# Mutating an antibody Fv against a YCII-related domain-containing protein

The target was a bacterial YCII-related domain-containing protein.

Target sequence: MAYFAVRYSYSDDPRLDEIRPEHRAFLGRLAESGSLQASGPYVDVKPASALLIFRADSADEVRSLLEDDPFQQHGLVAGIDVTEWNPVIGIFADQR

Starting Fv, numbered sequentially along each chain: VH: EVQLVESGAEVKKPGSSVKVSCKASGGSFSKDPLSWVRQAPGQGLEWMGRIVPLFDNIRYAQKFQGRVTITADESTSTAYMELSSLRSEDTAVYYCARTDVSIGSSALFYWGQGTTVTVSS VL: QSALTQPASVSGSLGQSVTISCTGTSSDVIFDLLVSWYQQHPGKAPNLMIYDGKRASGVSNRFSGSKSGNTASLTISGLQAEDEADYYCSSLTLGAHRVFGGGTKLTVL

Structure prediction before any mutation:
Amino acid sequence: MAYFAVRYSYSDDPRLDEIRPEHRAFLGRLAESGSLQASGPYVDVKPASALLIFRADSADEVRSLLEDDPFQQHGLVAGIDVTEWNPVIGIFADQR
Amino acid sequence: EVQLVESGAEVKKPGSSVKVSCKASGGSFSKDPLSWVRQAPGQGLEWMGRIVPLFDNIRYAQKFQGRVTITADESTSTAYMELSSLRSEDTAVYYCARTDVSIGSSALFYWGQGTTVTVSS
Amino acid sequence: QSALTQPASVSGSLGQSVTISCTGTSSDVIFDLLVSWYQQHPGKAPNLMIYDGKRASGVSNRFSGSKSGNTASLTISGLQAEDEADYYCSSLTLGAHRVFGGGTKLTVL
């Protein structure tokens, strides 16, 4: 079990606003299950993108969990960068 | 089939603590979020917090932050809720309730029978 | 103060239909897709009836859930005496906290 930082880049597509409620519900389920630890958009970044923090066994597991995201299923995700992250200071370090 | 069995009723004095247990059988104890929900006499349901044992991931309702401690023992498939600095308004039935991640929903599918905690002098 | 608002009571006669509403009042609630409904008889634990618009296992098809905008609804058709109970809606906040509505007492006349 390790932490993973995800940079989730979105397409420049007006359908993002339409699908966002389903996307938020999807992330809400992952947060309730405990695998998604944090999620939020980067401020004033082009293309629109977000940081997600996961706990999982591997980067491939994180990619697999994200396959069910409505944004991905509607072709609204331009890129997914999954990097193992070692929280050494702060509230995530206290959870280790 | 999933079952949740809670510990027996308690009578406590103000200022003391109570620790309620919830023994789970069936399902996945480690993966399924387990919540504590209380109900004062004649009142509605009030969520207190939850634990996901696999991640040791715990959330507390703001109202109870600092007074509630939720833990889990995977070796016995038992969750615990401890409420400290008891007051008369903490008199309630305390339920444990569990999701079922295999269904892919956040709903509370399984409920314990409830533990009555009475706080009186 | 619940972020989900329910009427305090509703009533209906045997064989009629009733609808219980649940309205989201906070932008922090992930309302549209995560609403669940619970039935509670006096002295007993709550019982899941509807989750994500679906009936829970063993729940009569007289119970159905729907939603429109910030309002979810539980509809009970063909009212029976055993339907007299308290009903709660529930959802999650963005911080993965659970909220319950204040509850609705259903009286069967």

All structures and binding outcomes here were computed, not measured.

## Step 1: heavy-chain F55Y and S105A

On this prediction, heavy-chain F55Y with S105A made binding stronger. In CDR-H2, Y55 kept the phenylalanine's packing against target M1, G34, S35 and R55, and its backbone hydrogen bond to the last. In CDR-H3, A105 newly grazed target R29, while S106 eased off target E32, whose salt bridge passed from heavy-chain R50 to light-chain R98. Neither mutation could be credited alone, and both entered the baseline.

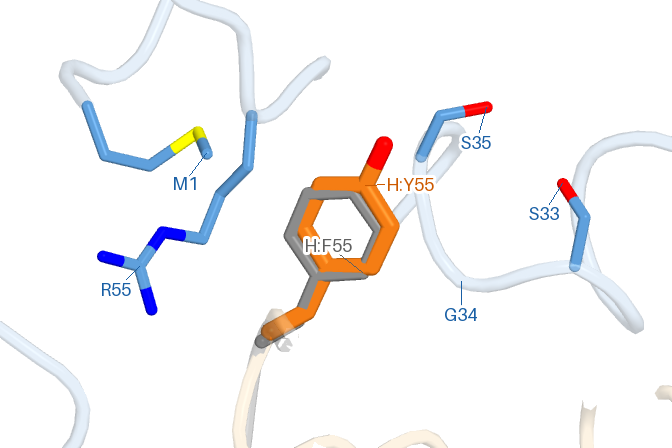
Heavy-chain F55Y, with the old side chain gray, the new one orange, and target residues including M1 and R55 blue. Throughout, dashed lines are the polar contacts of just the one model drawn; some don't hold up in repeat predictions, and the text doesn't count them.

## Step 2: heavy-chain P33L, Y55I and V101A

Heavy-chain P33L, Y55I and V101A seemed to diminish predicted affinity sharply. P33 had rested against target E32, Y55 had covered the patch around target G34, and V101 had brushed target S33. The variant could not be placed reliably, so blaming the lost aromatic ring remained a guess.

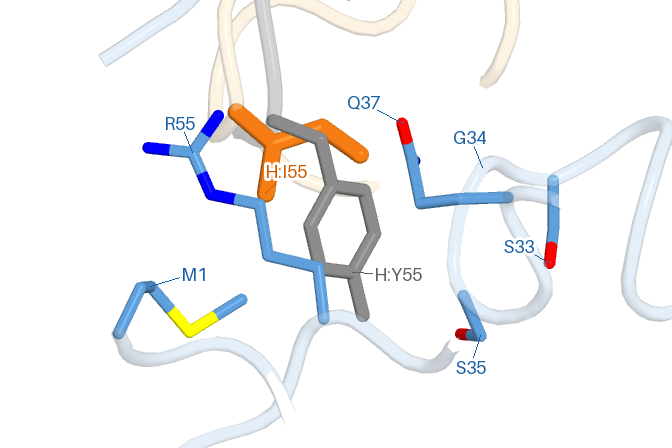
Heavy-chain Y55I with target M1, G34, S35 and R55.

## Step 3: heavy-chain V101P and S106F, light-chain L34S

Heavy-chain V101P and S106F with light-chain L34S greatly weakened modelled binding. F106 packed against target R29, E32 and S33, more than serine had managed, but P101 lost a faint contact with target S33. Light-chain S34 only grazed target R29, where leucine had covered both A25 and R29. That loss, or a proline-strained CDR-H3, may have outweighed the new packing.

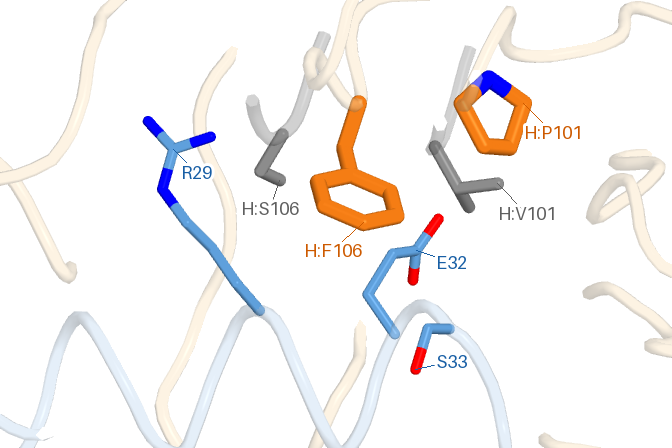
Heavy-chain S106F and V101P with target R29, E32 and S33.

## Step 4: heavy-chain P33M and N57E, light-chain R98K

For the variant with heavy-chain P33M and N57E and light-chain R98K, computed affinity fell far below the baseline. M33 still packed against target E32, and K98 kept the salt bridge to it. Heavy-chain N57 had lain against target G34 and hydrogen-bonded to Q37, whereas glutamate only skimmed them, perhaps being too long.

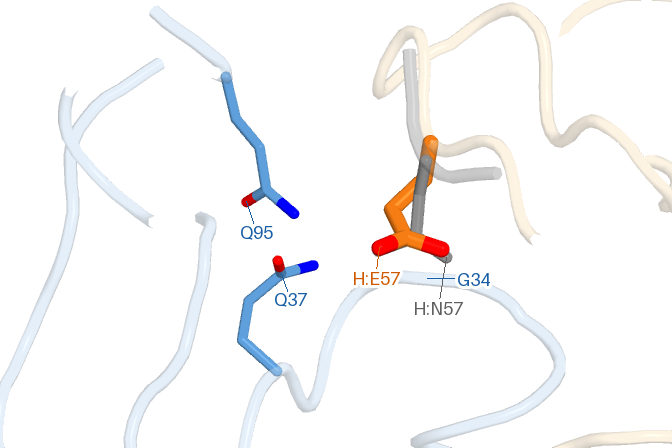
Heavy-chain N57E with target G34, Q37 and Q95.

## Step 5: heavy-chain S106G, light-chain L92W

Given heavy-chain S106G and light-chain L92W, binding was expected to fall far short of the baseline. G106 lost a marginal contact with target R29, and W92, in CDR-L3, met target E32 as leucine had. The contacts did not explain so large a drop.

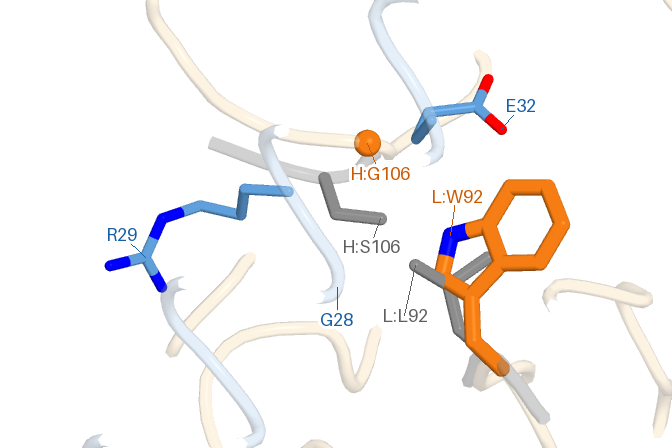
Light-chain L92W and heavy-chain S106G with target G28, R29 and E32.

## Step 6: heavy-chain P33E, R50K and G104Q

On this prediction, heavy-chain P33E, R50K and G104Q made binding much weaker, leaving no trustworthy model of the complex. R50 had hydrogen-bonded to the backbone of target A31 and E32, and G104 had grazed target R29. Lysine may not have reproduced those bonds, and replacing P33 with glutamate plausibly repelled the adjacent target E32.

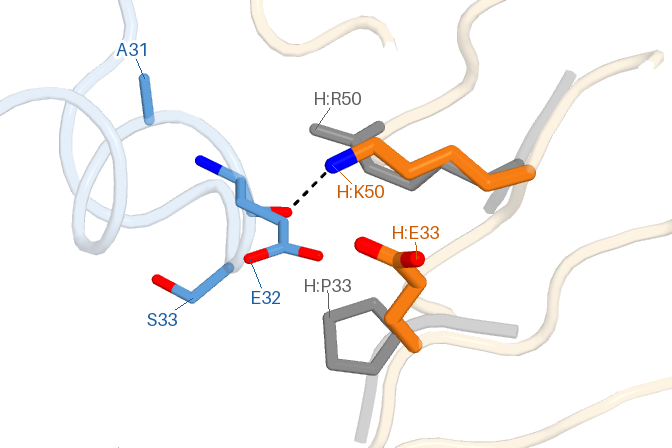
Heavy-chain R50K and P33E with target A31, E32 and S33.

## Step 7: heavy-chain Y55R and S106D, light-chain L34I

Heavy-chain Y55R and S106D with light-chain L34I appeared to diminish computed affinity severely, and the binding geometry became uncertain. In the baseline arrangement, the new arginine would have faced target R55 and the aspartate target E32, suggesting charge repulsion. Isoleucine might also have disturbed the leucine's fit against target A25 and R29.

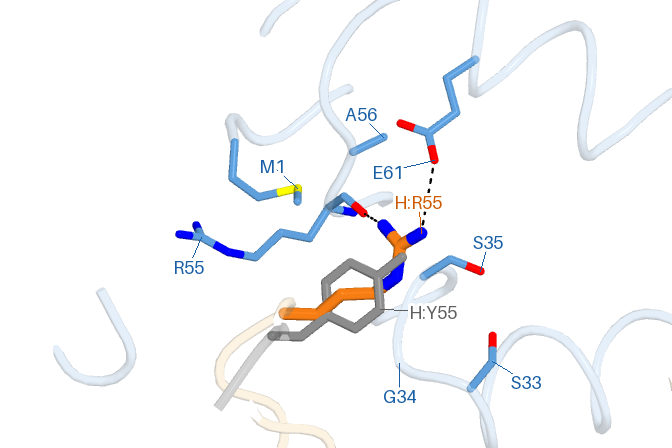
Heavy-chain Y55R with target M1, S35, R55 and E61.

## Step 8: light-chain I30K, A96Y and R98Y

Light-chain I30K, A96Y and R98Y weakened predicted binding drastically. I30 had packed against target A25, A96 against target A31, and R98 had paired with target E32. No dependable pose emerged, so I could only suspect misplaced charge or crowding by the tyrosines.

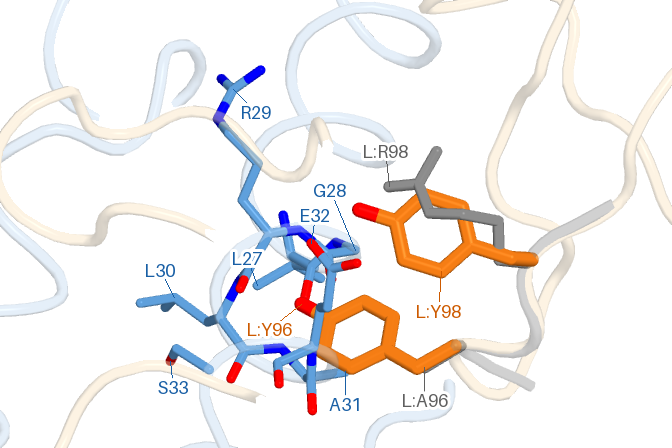
Light-chain A96Y and R98Y, laid onto the earlier design's pose, with target residues L27 to S33.

## Step 9: heavy-chain N57D, light-chain V35L

With heavy-chain N57D and light-chain V35L, predicted affinity rose, and both joined the baseline. Heavy-chain D57 gave up packing against target G34 but kept the hydrogen bond to Q37. Compared with the earlier glutamate, this hinted that a short side chain suited the position. Light-chain residue 35 made no consistent contact before or after, though it could have acted indirectly. The contacts left the gain unexplained.

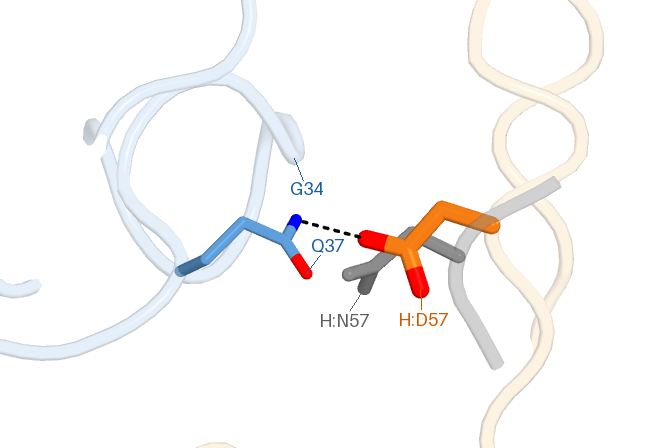
Heavy-chain N57D with target G34 and Q37.

## Step 10: heavy-chain Y55F, light-chain F31I

Given heavy-chain Y55F and light-chain F31I, the variant was expected to bind less well than the baseline. F55 preserved the tyrosine's contacts, but I31, in CDR-L1, lost the ring's packing against target R24 and G28. Target E32 also lost its hydrogen bond from heavy-chain S106 and traded light-chain R98 for heavy-chain R50. Either mutation could have contributed.

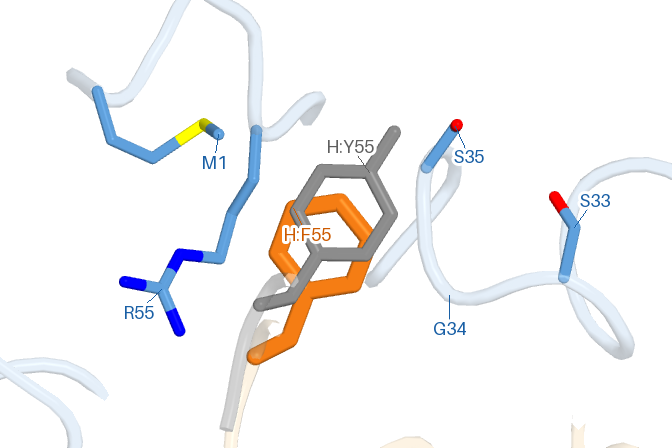
Heavy-chain Y55F with target M1, G34, S35 and R55.

## Step 11: heavy-chain A105G, light-chain I30L and F31I

On this prediction, heavy-chain A105G with light-chain I30L and F31I made binding weaker. G105 lost glancing contacts with target R29 and E32, and its neighbours G104 and S106 lost their hydrogen bonds to them. Light-chain L30 stayed peripheral, while I31 again missed target R24 and G28. F31I was thus a repeat suspect, though never tested alone.

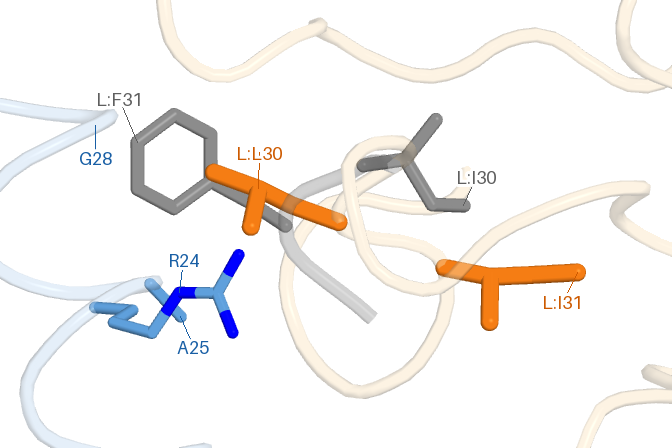
Light-chain F31I and I30L with target R24, A25 and G28, the old binder laid onto the new pose.

## Step 12: light-chain L33W and L34F

Light-chain L33W and L34F seemed to diminish modelled affinity greatly. W33 kept target E22 and A25 but lost P21, while F34 retained target A25, G28 and R29. The partners of target E32 shifted as in step 10. Bulky rings probably fitted this helix less well than leucines.

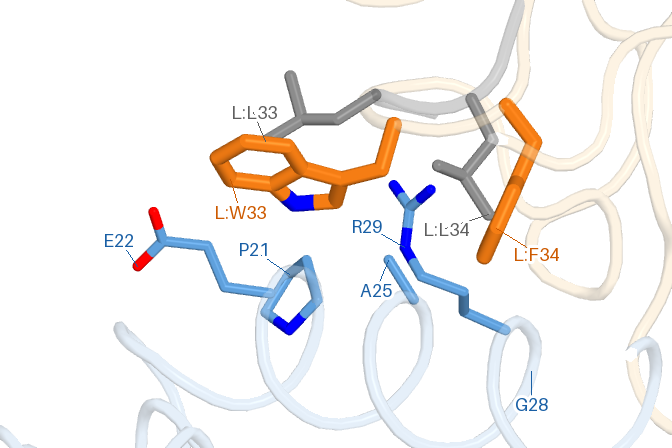
Light-chain L33W and L34F with target P21, E22, A25 and R29, the old binder laid onto the new pose.

## Step 13: heavy-chain K31R and G104D, light-chain D32V

Heavy-chain K31R and G104D with light-chain D32V strengthened predicted binding, and all became part of the baseline. Where G104 had offered target R29 a backbone hydrogen bond, D104 packed against it and formed a salt bridge, the likeliest source of the gain, though not isolated. Heavy-chain R31 newly brushed target S33, D57 and E61, and light-chain residue 32 stayed out of steady contact.

Heavy-chain V101 and A105 settled against target S33 and R29, respectively. Target E32 again switched from light-chain R98 to heavy-chain R50, so that exchange alone did not signal a poorer design.

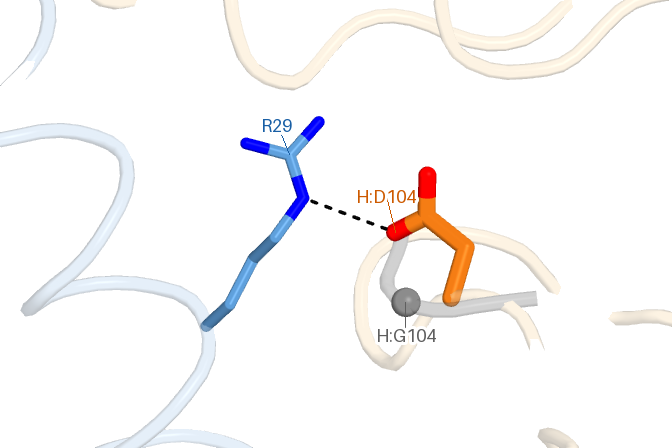
Heavy-chain G104D with target R29.

## Step 14: light-chain L33G and L94D

For the light-chain L33G and L94D variant, computed affinity fell below the baseline. G33 kept a backbone hydrogen bond to target R29 but shed the leucine's packing against P21, E22 and A25. D94 replaced packing against target R24 with a salt bridge, apparently too little compensation.

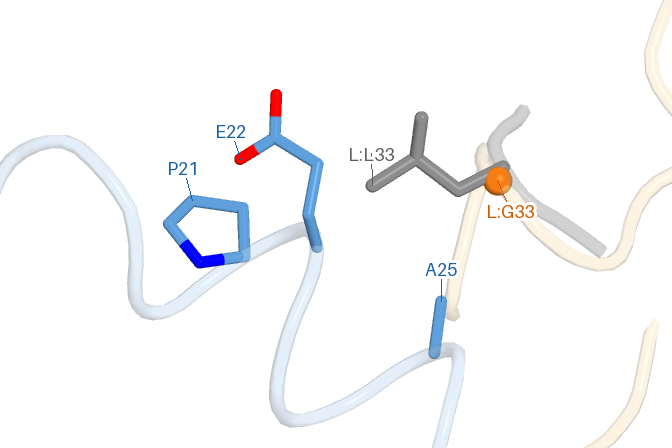
Light-chain L33G with target P21, E22 and A25.

## Step 15: light-chain V29A and L92P

Given light-chain V29A and L92P, binding was expected to fall short of the baseline. A29 lost the valine's contact with target P21 and only grazed R24. P92 still met target E32, but that glutamate lost its packing with heavy-chain P33 and its salt bridge with heavy-chain R50, perhaps because the Fv shifted.

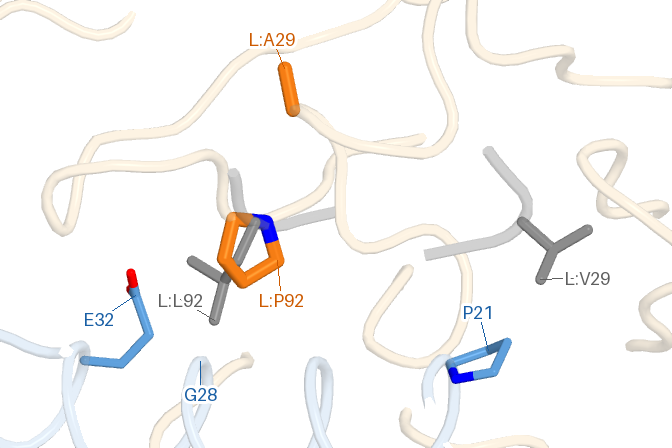
Light-chain L92P and V29A with target P21, G28 and E32.

## The resulting design and what the target favored

The best design came from step 13 and was predicted to bind far better than the start. It carried heavy-chain K31R, F55Y, N57D, G104D and S105A, and light-chain D32V and V35L.

Final sequence: VH: EVQLVESGAEVKKPGSSVKVSCKASGGSFSRDPLSWVRQAPGQGLEWMGRIVPLYDDIRYAQKFQGRVTITADESTSTAYMELSSLRSEDTAVYYCARTDVSIDASALFYWGQGTTVTVSS VL: QSALTQPASVSGSLGQSVTISCTGTSSDVIFVLLLSWYQQHPGKAPNLMIYDGKRASGVSNRFSGSKSGNTASLTISGLQAEDEADYYCSSLTLGAHRVFGGGTKLTVL

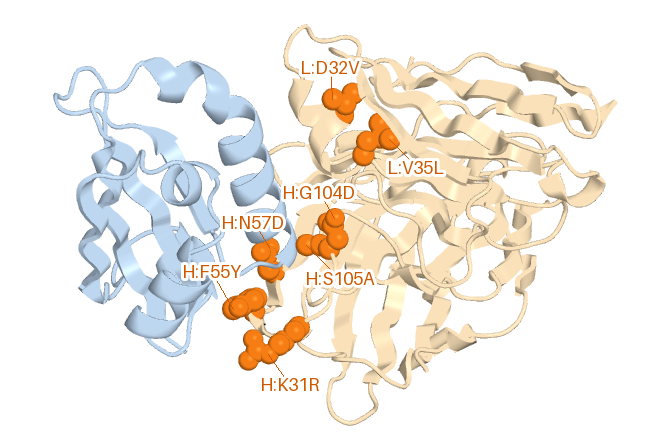
The final complex, with the target pale blue, the binder pale orange and side chains changed from the start as orange spheres.

On the heavy chain, the predictions favored an aromatic residue at 55 against target M1, G34, S35 and R55, a short hydrogen-bonding side chain at 57 for target Q37, and an acid at 104 for target R29, which also paired with light-chain D52. Around target E32 they favored keeping heavy-chain P33 and R50 and light-chain L92. Along the target helix from P21 to R29, they favored medium-sized aliphatic residues at light-chain 29, 30, 33 and 34.

Because mutations always came in groups, the things to avoid remained inferences: like charges facing target E32 or R55, replacing light-chain F31 with isoleucine, and either enlarging or trimming the light-chain leucines against that helix.